Mutations in a nanobody designed against a Streptomyces PP2C phosphatase

The starting design was a 117-residue nanobody modelled on a PP2C family protein-serine/threonine phosphatase from Streptomyces. Nothing was measured: all structures and binding effects here were computed. Numbering is sequential along each chain.

Target: MRFTLGDSVGKGLQAAAAAEEASALVRREAGRGLPPGEVLGRLNTALAGASPSMDPVFCSALHGVAEIGEGPGCRLTVRLANAGHLPALVVRSDGRLERLYPTGPLAGILPGAEFGTAGSVLEEGDLLLCYTDGLLDAQCEGGRLGEGPVVAAARAHAGRPPEELVGALARTLSAPGVMACDDVAVLALRPAAA

Starting nanobody: QVQLQESGGGLVEAGGSLRLSCLGSGLFSRFHHIGWFRQAPGKEREFVASIRSRTGTTNYADSVKGRFTISRDNAKNTVYLQMSSLKPEDTAVYYCAGFKLGEDPVWGQGTQVTVSS

This is the structural model for those sequences.
């Protein structure tokens, strides 16, 4: 199973067209079975080769592969590449949190950039959480939401169904006095129990 | 609306050092990424360095790795480019840019750096 999360810099028709082309490229290269780092490398090359007469279009993107491990129990092997996006958060069933950091710069910003692969093995009850800056930038009393409530929600829902964590984050964004100022995306992955 | 203003450019001999500053009229924390770019005469604008606002993660063009350092001082709302071991090839107009995902980039007006032999 492959997954992708990201956002583009810029707006207007040129940025929207570039974002659509980038999304199509990622789907096409992922469909060829390329490693996550190579998928983001192809994205980087395409964006860096965009018209030099336009404002540059950069993209933060996370692309990964989740594969069911062999042997007893529910186990999911995750490998991902991260082009300048927020760290992916591994939520262990016992409440420990681990981060999978960026493996390269923003896509399109540095021609010839290479993207590494970071990974984790998710055991039963573990969760991988990915999200966009729009979640952290939501306006609330006293400023922006920030990472604190997201981390707190992740700890509180450790070992629980991922739908409950996603629901808790959605309720936080819907709370009185909270306003999302940008698009928000959240992705949660867990080992499937039969 | 945030406006960016670069300063610290000038004439310097090869091997010398300069520190460029980028001052924002509003909080840099609203940008997801802040970067330095440069444009030499007759050439296209090229990436130099960037910093991710939330994590402090930095990235550099290969041509400047080990010689240039991007940093940020949140108290002064300023981003810096410390340049050392300067070469004539570093001669360019240097631009500061702020990037907020889903918005157009904000560019400064640029500051000239000239490296003489």
């Amino acid at each position: 199973m492959r997954f992708t999360l990201g956002d583009s810099v810029g707006k207007g028709l040129q940025a929207a067209a570039a974002a659509e082309e980038a999304s199509a490229l990622v789907r096409r290269e992922a469909g060829r079975g390329l490693p996550p780092g190579e998928v983001l490398g192809r994205l980087n090359t395409a964006l860096a080769g965009a018209s030099p007469s336009m404002d540059p279009v950069f993209c933060s993107a996370l692309h990964g592969v989740a594969e069911i491990g062999e042997g007893p129990g529910c186990r999911l092997t995750v490998r991902l590449a991260n082009a300048g996006h927020l760290p992916a958060l591994v939520v262990r069933s016992d409440g420990r949190l681990e981060r999978l950091y960026p493996t390269g710069p923003l896509a399109g910003i540095l021609p010839g950039a290479e993207f590494g692969t970071a990974g984790s093995v998710l055991e039963e009850g573990d969760l991988l959480l990915c999200y966009t800056d729009g979640l952290l930038d939501a306006q609330c009393e006293g400023g922006r939401l920030g990472e604190g409530p997201v981390v707190a929600a992740a700890r509180a829902h450790a070992g629980r169904p991922p739908e409950e964590l996603v629901g808790a984050l959605a309720r936080t964004l819907s709370a009185p006095g909270v306003m999302a100022c940008d698009d928000v995306a959240v992705l949660a992955l867990r080992p499937a129990a039969a | 609306q945030v406006q960016l203003q670069e300063s610290g450019g000038g004439l310097v001999e090869a091997g010398g050092s300069l520190r460029l500053s980028c001052l924002g009229s509003g909080l840099f924390s609203r940008f997801h990424h802040i970067g330095w770019f440069r444009q030499a005469p007759g050439k296209e604008r090229e990436f130099v360095a960037s910093i991710r606002s939330r994590t402090g993660t930095t990235n550099y063009a290969d041509s400047v790795k080990g010689r240039f350092t991007i940093s940020r001082d949140n108290a002064k709302n300023t981003v810096y480019l410390q340049m050392s071991s300067l070469k004539p090839e570093d001669t360019a107009v240097y631009y500061c840019a702020g990037f907020k995902l889903g918005e157009d980039p904000v560019w400064g007006q640029g500051t000239q750096v000239t490296v003489s032999s």

CDR3 ran along target residues 7–11, with backbone hydrogen bonds from G102 to target S8 and from E103 to target G10. F99 and framework residues F37 and F47 covered a hydrophobic patch formed by target V9, F58, I109 and L110. H32 in CDR1 and R52 and R54 in CDR2 faced the acidic target residues D133 and D137. This design was the first baseline, the best so far, from which variants were made.

1. H32S+E103G binding outlook: likely negative. The variant could not be placed reliably. Serine may have been too short to replace the H32 hydrogen bond to target D137, and glycine may have loosened the CDR3 backbone beside target G10.

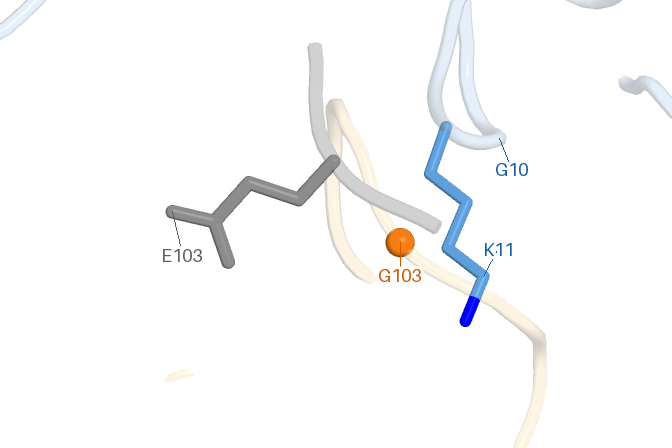
E103G near target G10 and K11, with the old side chain gray, the new residue orange and target residues blue. These views use one predicted model apiece and draw its polar contacts as dashes; the text counts only contacts that most of the models share.

2. The F99Q+G102N variant was predicted to lose much of its affinity, and its position was uncertain. Glutamine replaced the ring lying against target V9 and F58, while asparagine added a side chain where the backbone bonded to target S8. Either could have disturbed CDR3.

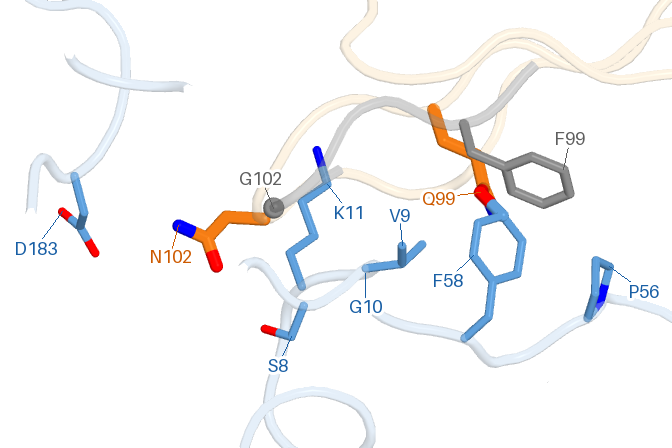
F99Q+G102N with target S8, V9 and F58.

3. The predicted effect of H33S+L101N on binding was neutral, so the baseline stayed. S33 gave up target G84 and only grazed target L106. N101 lost leucine's contacts with target S8 and V9 but hydrogen-bonded to target D182. H32 traded target D133 and D137 for V9, S60 and L106. Gains and losses apparently balanced.

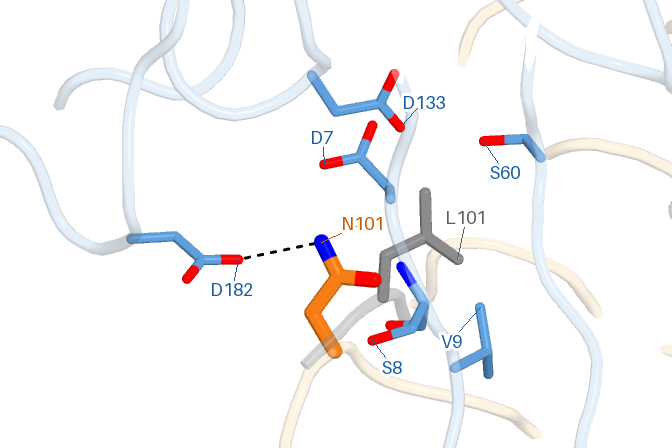
L101N with target D7, V9 and D182.

4. T55E+F99D binding outlook: likely strongly negative. No dependable pose emerged. T55 had rested against target P87, and F99 against target V9 and F58. Both mutations brought negative charge to nonpolar contacts, where shedding water would probably be costly.

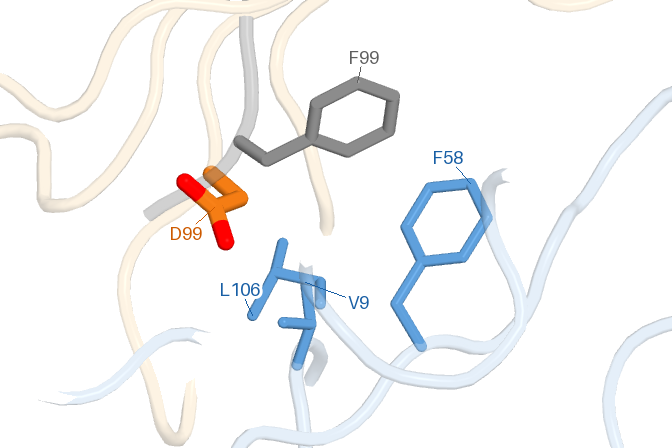
F99D with target V9, F58 and L106.

5. The H32R+F99Y+L101F variant was expected to lose affinity. Arginine might have suited the target aspartates near H32, and both CDR3 mutations were chemically modest, but all three added bulk. With the placement unresolved, contacts could not explain the loss.

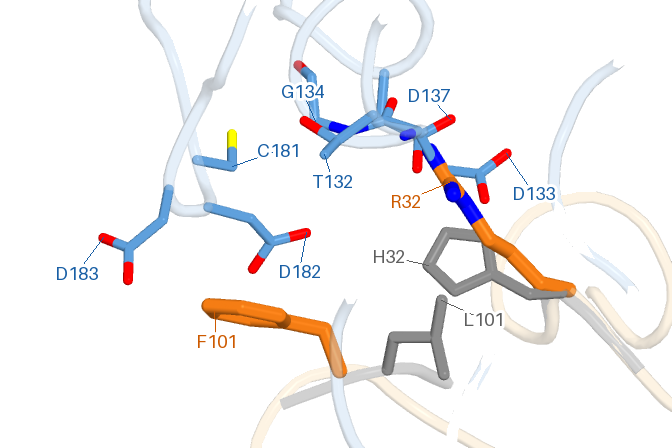
H32R and L101F laid onto the baseline pose, near target D133, D137 and D182.

6. The computed effect of R54S+F99R on binding was strongly negative, and the pose was unreliable. Serine removed the CDR2 side chain that formed a salt bridge with target D137. Arginine put a charge where F99 had met target V9 and F58, plausibly a poor match.

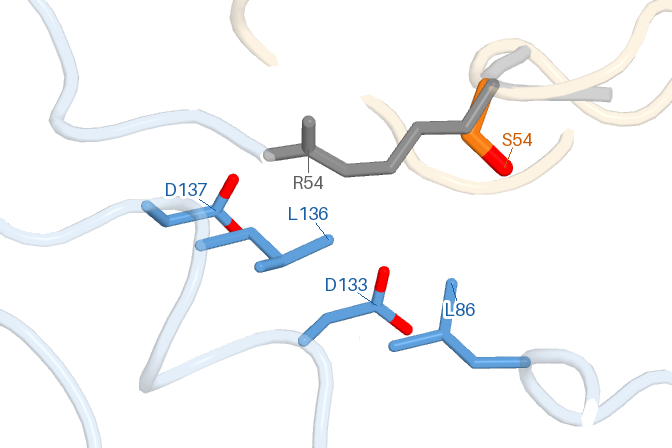
R54S laid onto the baseline pose, near target L136 and D137.

7. L101I+D104V binding outlook: likely negative. The model found no convincing placement. L101 had lain along target D7, S8 and V9, and D104 had hydrogen-bonded to the target K11 backbone. Valine offers no polar side chain, and two β-branched residues may also have strained the loop.

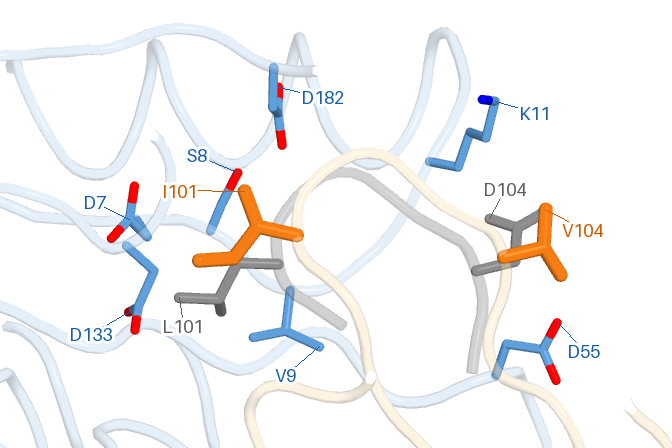
L101I+D104V with target D7, V9 and K11.

8. The H33R+F99L variant was predicted to bind far more weakly, with no clear pose. Arginine may have crowded the site H33 occupied against target G84 and L106. Leucine kept position 99 hydrophobic, but changed the shape presented to target V9 and F58.

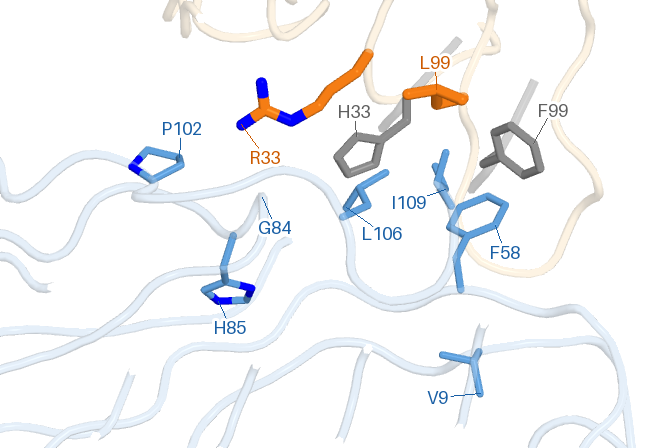
H33R+F99L with target F58, G84 and L106.

9. The modelled effect of L101K+P105A on binding was neutral, and neither mutation was kept. K101 exchanged leucine's packing for a salt bridge with target D7, while A105 lost proline's contact with target V9. The pose shifted: F99 reached target P56, but F37 left target F58 and D104 lost its bond to target K11. The new contacts seemed only to offset the losses.

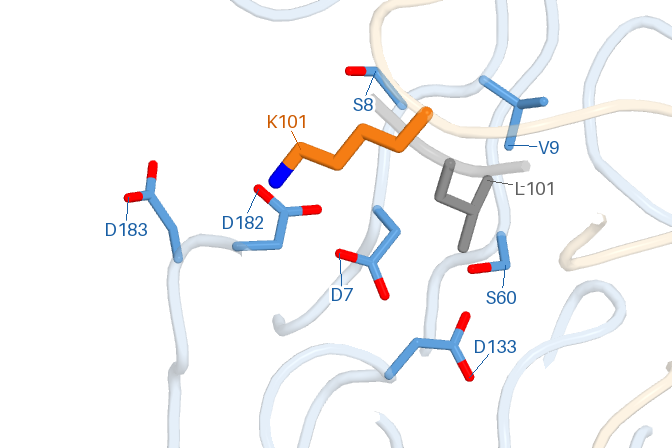
L101K with target D7, S8 and V9.

10. H32K+F99N binding outlook: likely negative. The binding position was again doubtful. Lysine might have paired with target D133 or D137, but lacked histidine's compact ring, and asparagine offered little to target V9 and F58. Their effects could not be separated.

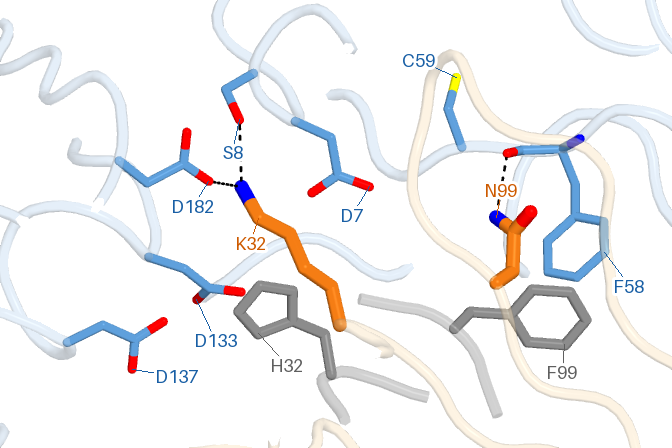
H32K+F99N with target F58, D133 and D137.

11. The S29I+G102L+E103G variant was expected to lose affinity and had no trustworthy pose. S29 in CDR1 had only brushed target R144. The other mutations moved the flexible glycine along by one position, possibly upsetting backbone pairing with target S8 and G10.

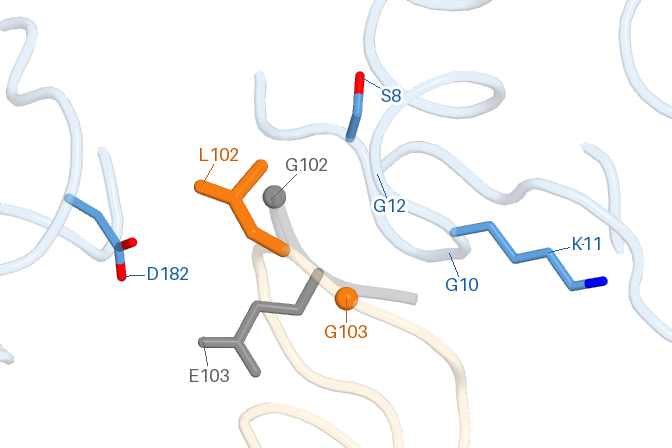
G102L+E103G with target S8, G10 and K11.

12. The predicted effect of S50L+F99S on binding was neutral, leaving the baseline unchanged. S99 lost target V9 and scarcely reached target F58, which F37 also left. In CDR2, S50 had skimmed target I109, whereas L50 settled against target L106, perhaps compensating. A ring at 99 was therefore dispensable in at least this combination.

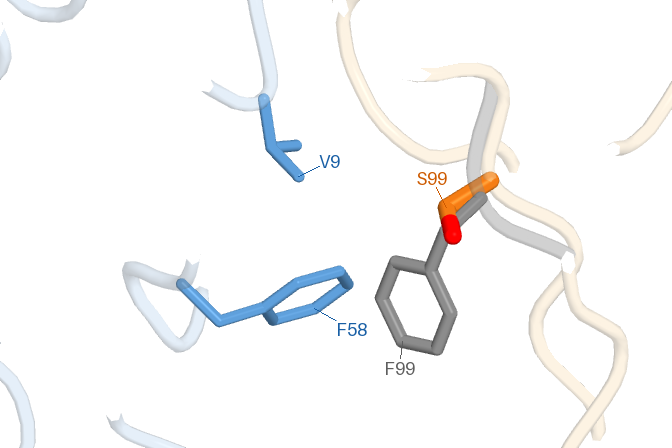
F99S with target V9 and F58.

13. T57I+L101F+P105L binding outlook: likely strongly positive. In CDR2, I57 met target P102, where threonine had made no lasting contact. F101 kept leucine's partners and also reached target C59, S60 and L106. L105 extended from target V9 to P56 and F58, and F99 gained target I109. Fuller hydrophobic coverage probably explained the gain, though L101F had also appeared in unsuccessful variant 5 and could not be credited alone. All three mutations entered the baseline.

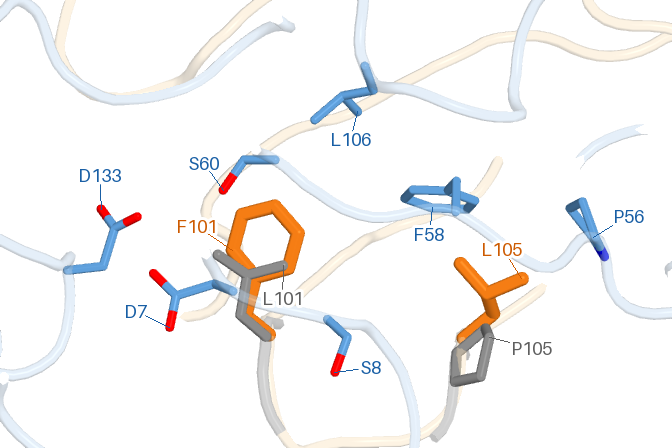
L101F+P105L with target P56, F58, S60 and L106.

14. The K100R+L105I variant was predicted to gain affinity and became the baseline. K100 had lacked a stable partner, whereas R100 formed salt bridges with target D137 and D182, despite lying near positively charged target R144. I105 kept leucine's contacts with target V9, P56 and F58. The salt bridges were the likelier cause, although neither mutation was tested alone.

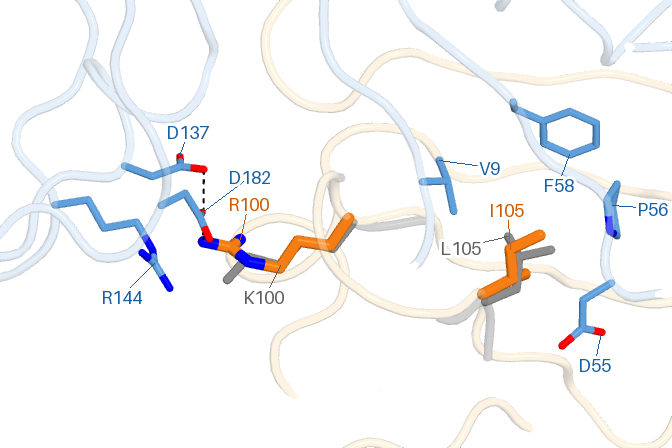
K100R+L105I with target P56, F58, D137 and D182.

15. The computed effect of R52L+R54L+N59S on binding was negative. L52 touched target P102 but lost arginine's salt bridge with target D133 and hydrogen bond to the target G84 backbone. L54 made only glancing contacts, losing the bonds to target L136 and D137. S59 stayed against target P105, while R100 lost target D182. The leucines probably left too many polar groups without partners.

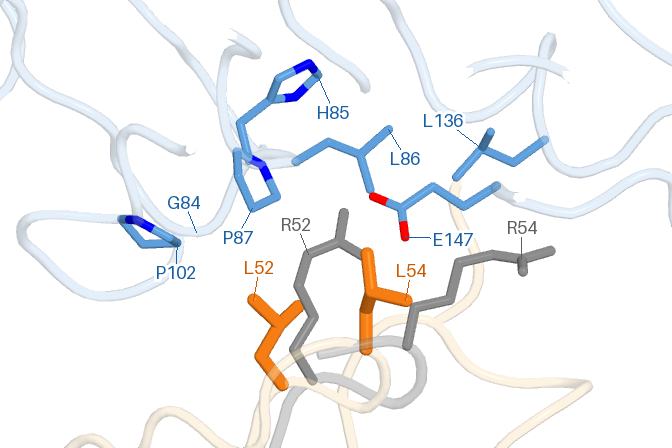
R52L+R54L with target G84, L86, P102 and L136.

16. R52Q+R54Y binding outlook: likely positive. Both arginine salt bridges disappeared again, but Q52 hydrogen-bonded to the backbone of target G84 and H85. Y54 lay against target L86, L136 and R144 and hydrogen-bonded to target L136 and D137. The backbone of F28 in CDR1 also gained a bond to target R144. This region seemed to reward hydrogen bonding and fit more than positive charge. Both mutations joined the baseline.

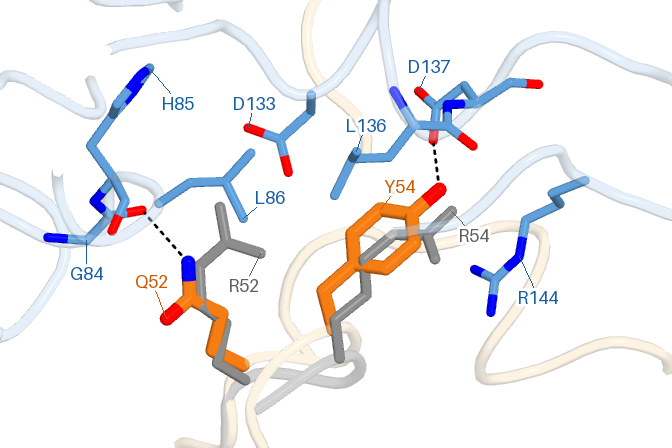
R52Q+R54Y with target G84, H85, L136, D137 and R144.

17. The F101W+E103G variant was expected to lose affinity and was not kept. W101 retained phenylalanine's contacts and added a hydrogen bond to target D133, and G103 kept the backbone bond to target G10. However, F99 lost target V9, and the bonds from Q52 to target H85 and from D104 to target K11 disappeared. The larger ring or looser backbone may have displaced these neighbours.

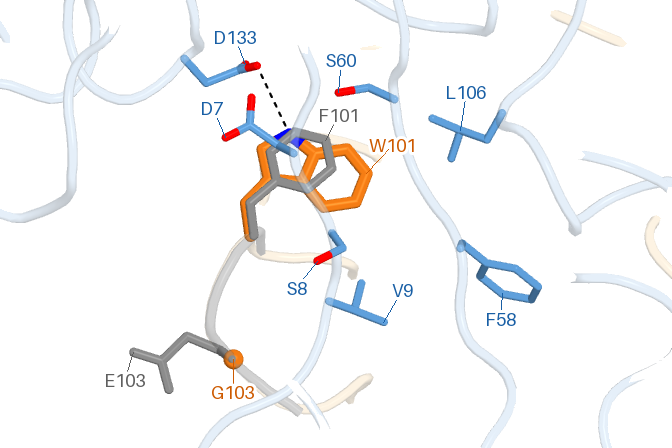
F101W+E103G with target V9, S60, L106 and D133.

The best design was variant 16, carrying R52Q+R54Y+T57I+K100R+L101F+P105I. Its interface was modelled with confidence, and it was predicted to bind far better than the starting design.

Final nanobody: QVQLQESGGGLVEAGGSLRLSCLGSGLFSRFHHIGWFRQAPGKEREFVASIQSYTGITNYADSVKGRFTISRDNAKNTVYLQMSSLKPEDTAVYYCAGFRFGEDIVWGQGTQVTVSS

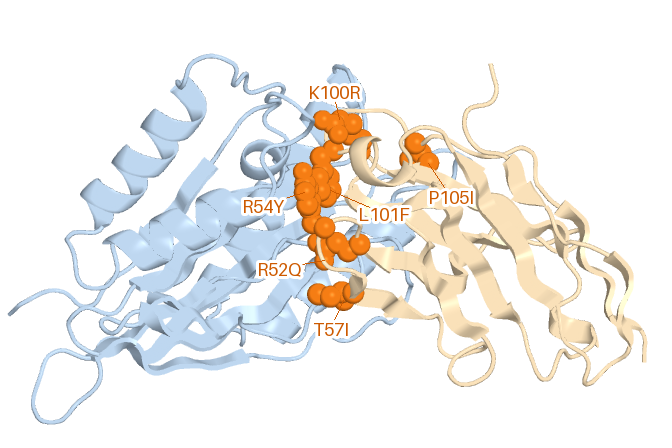
The final complex, with the target pale blue, the nanobody pale orange and side chains that differ from the start as orange spheres.

For this target, the predictions favored broad hydrophobic coverage around target V9, P56, F58, L106 and I109, supplied by nanobody F99, F101, a leucine or isoleucine at 105, and framework F37 and F47. They also favored keeping G102, E103 and D104, which bonded to the target backbone at S8, G10 and K11. On the polar side, the preferred set was R100 between target D137 and D182, H32 beside target D137, Q52 at the target G84–H85 backbone, and an aromatic, hydrogen-bonding Y54 by target L136 and R144. H33 lay against target G84 and L106, and I57 finished against target Y101 and T103.

The predictions argued against charge at 99, leucines at both 52 and 54, replacing H32 or G102, glycine at 103, and tryptophan at 101. Every variant combined mutations, so these preferences are inferences from combinations.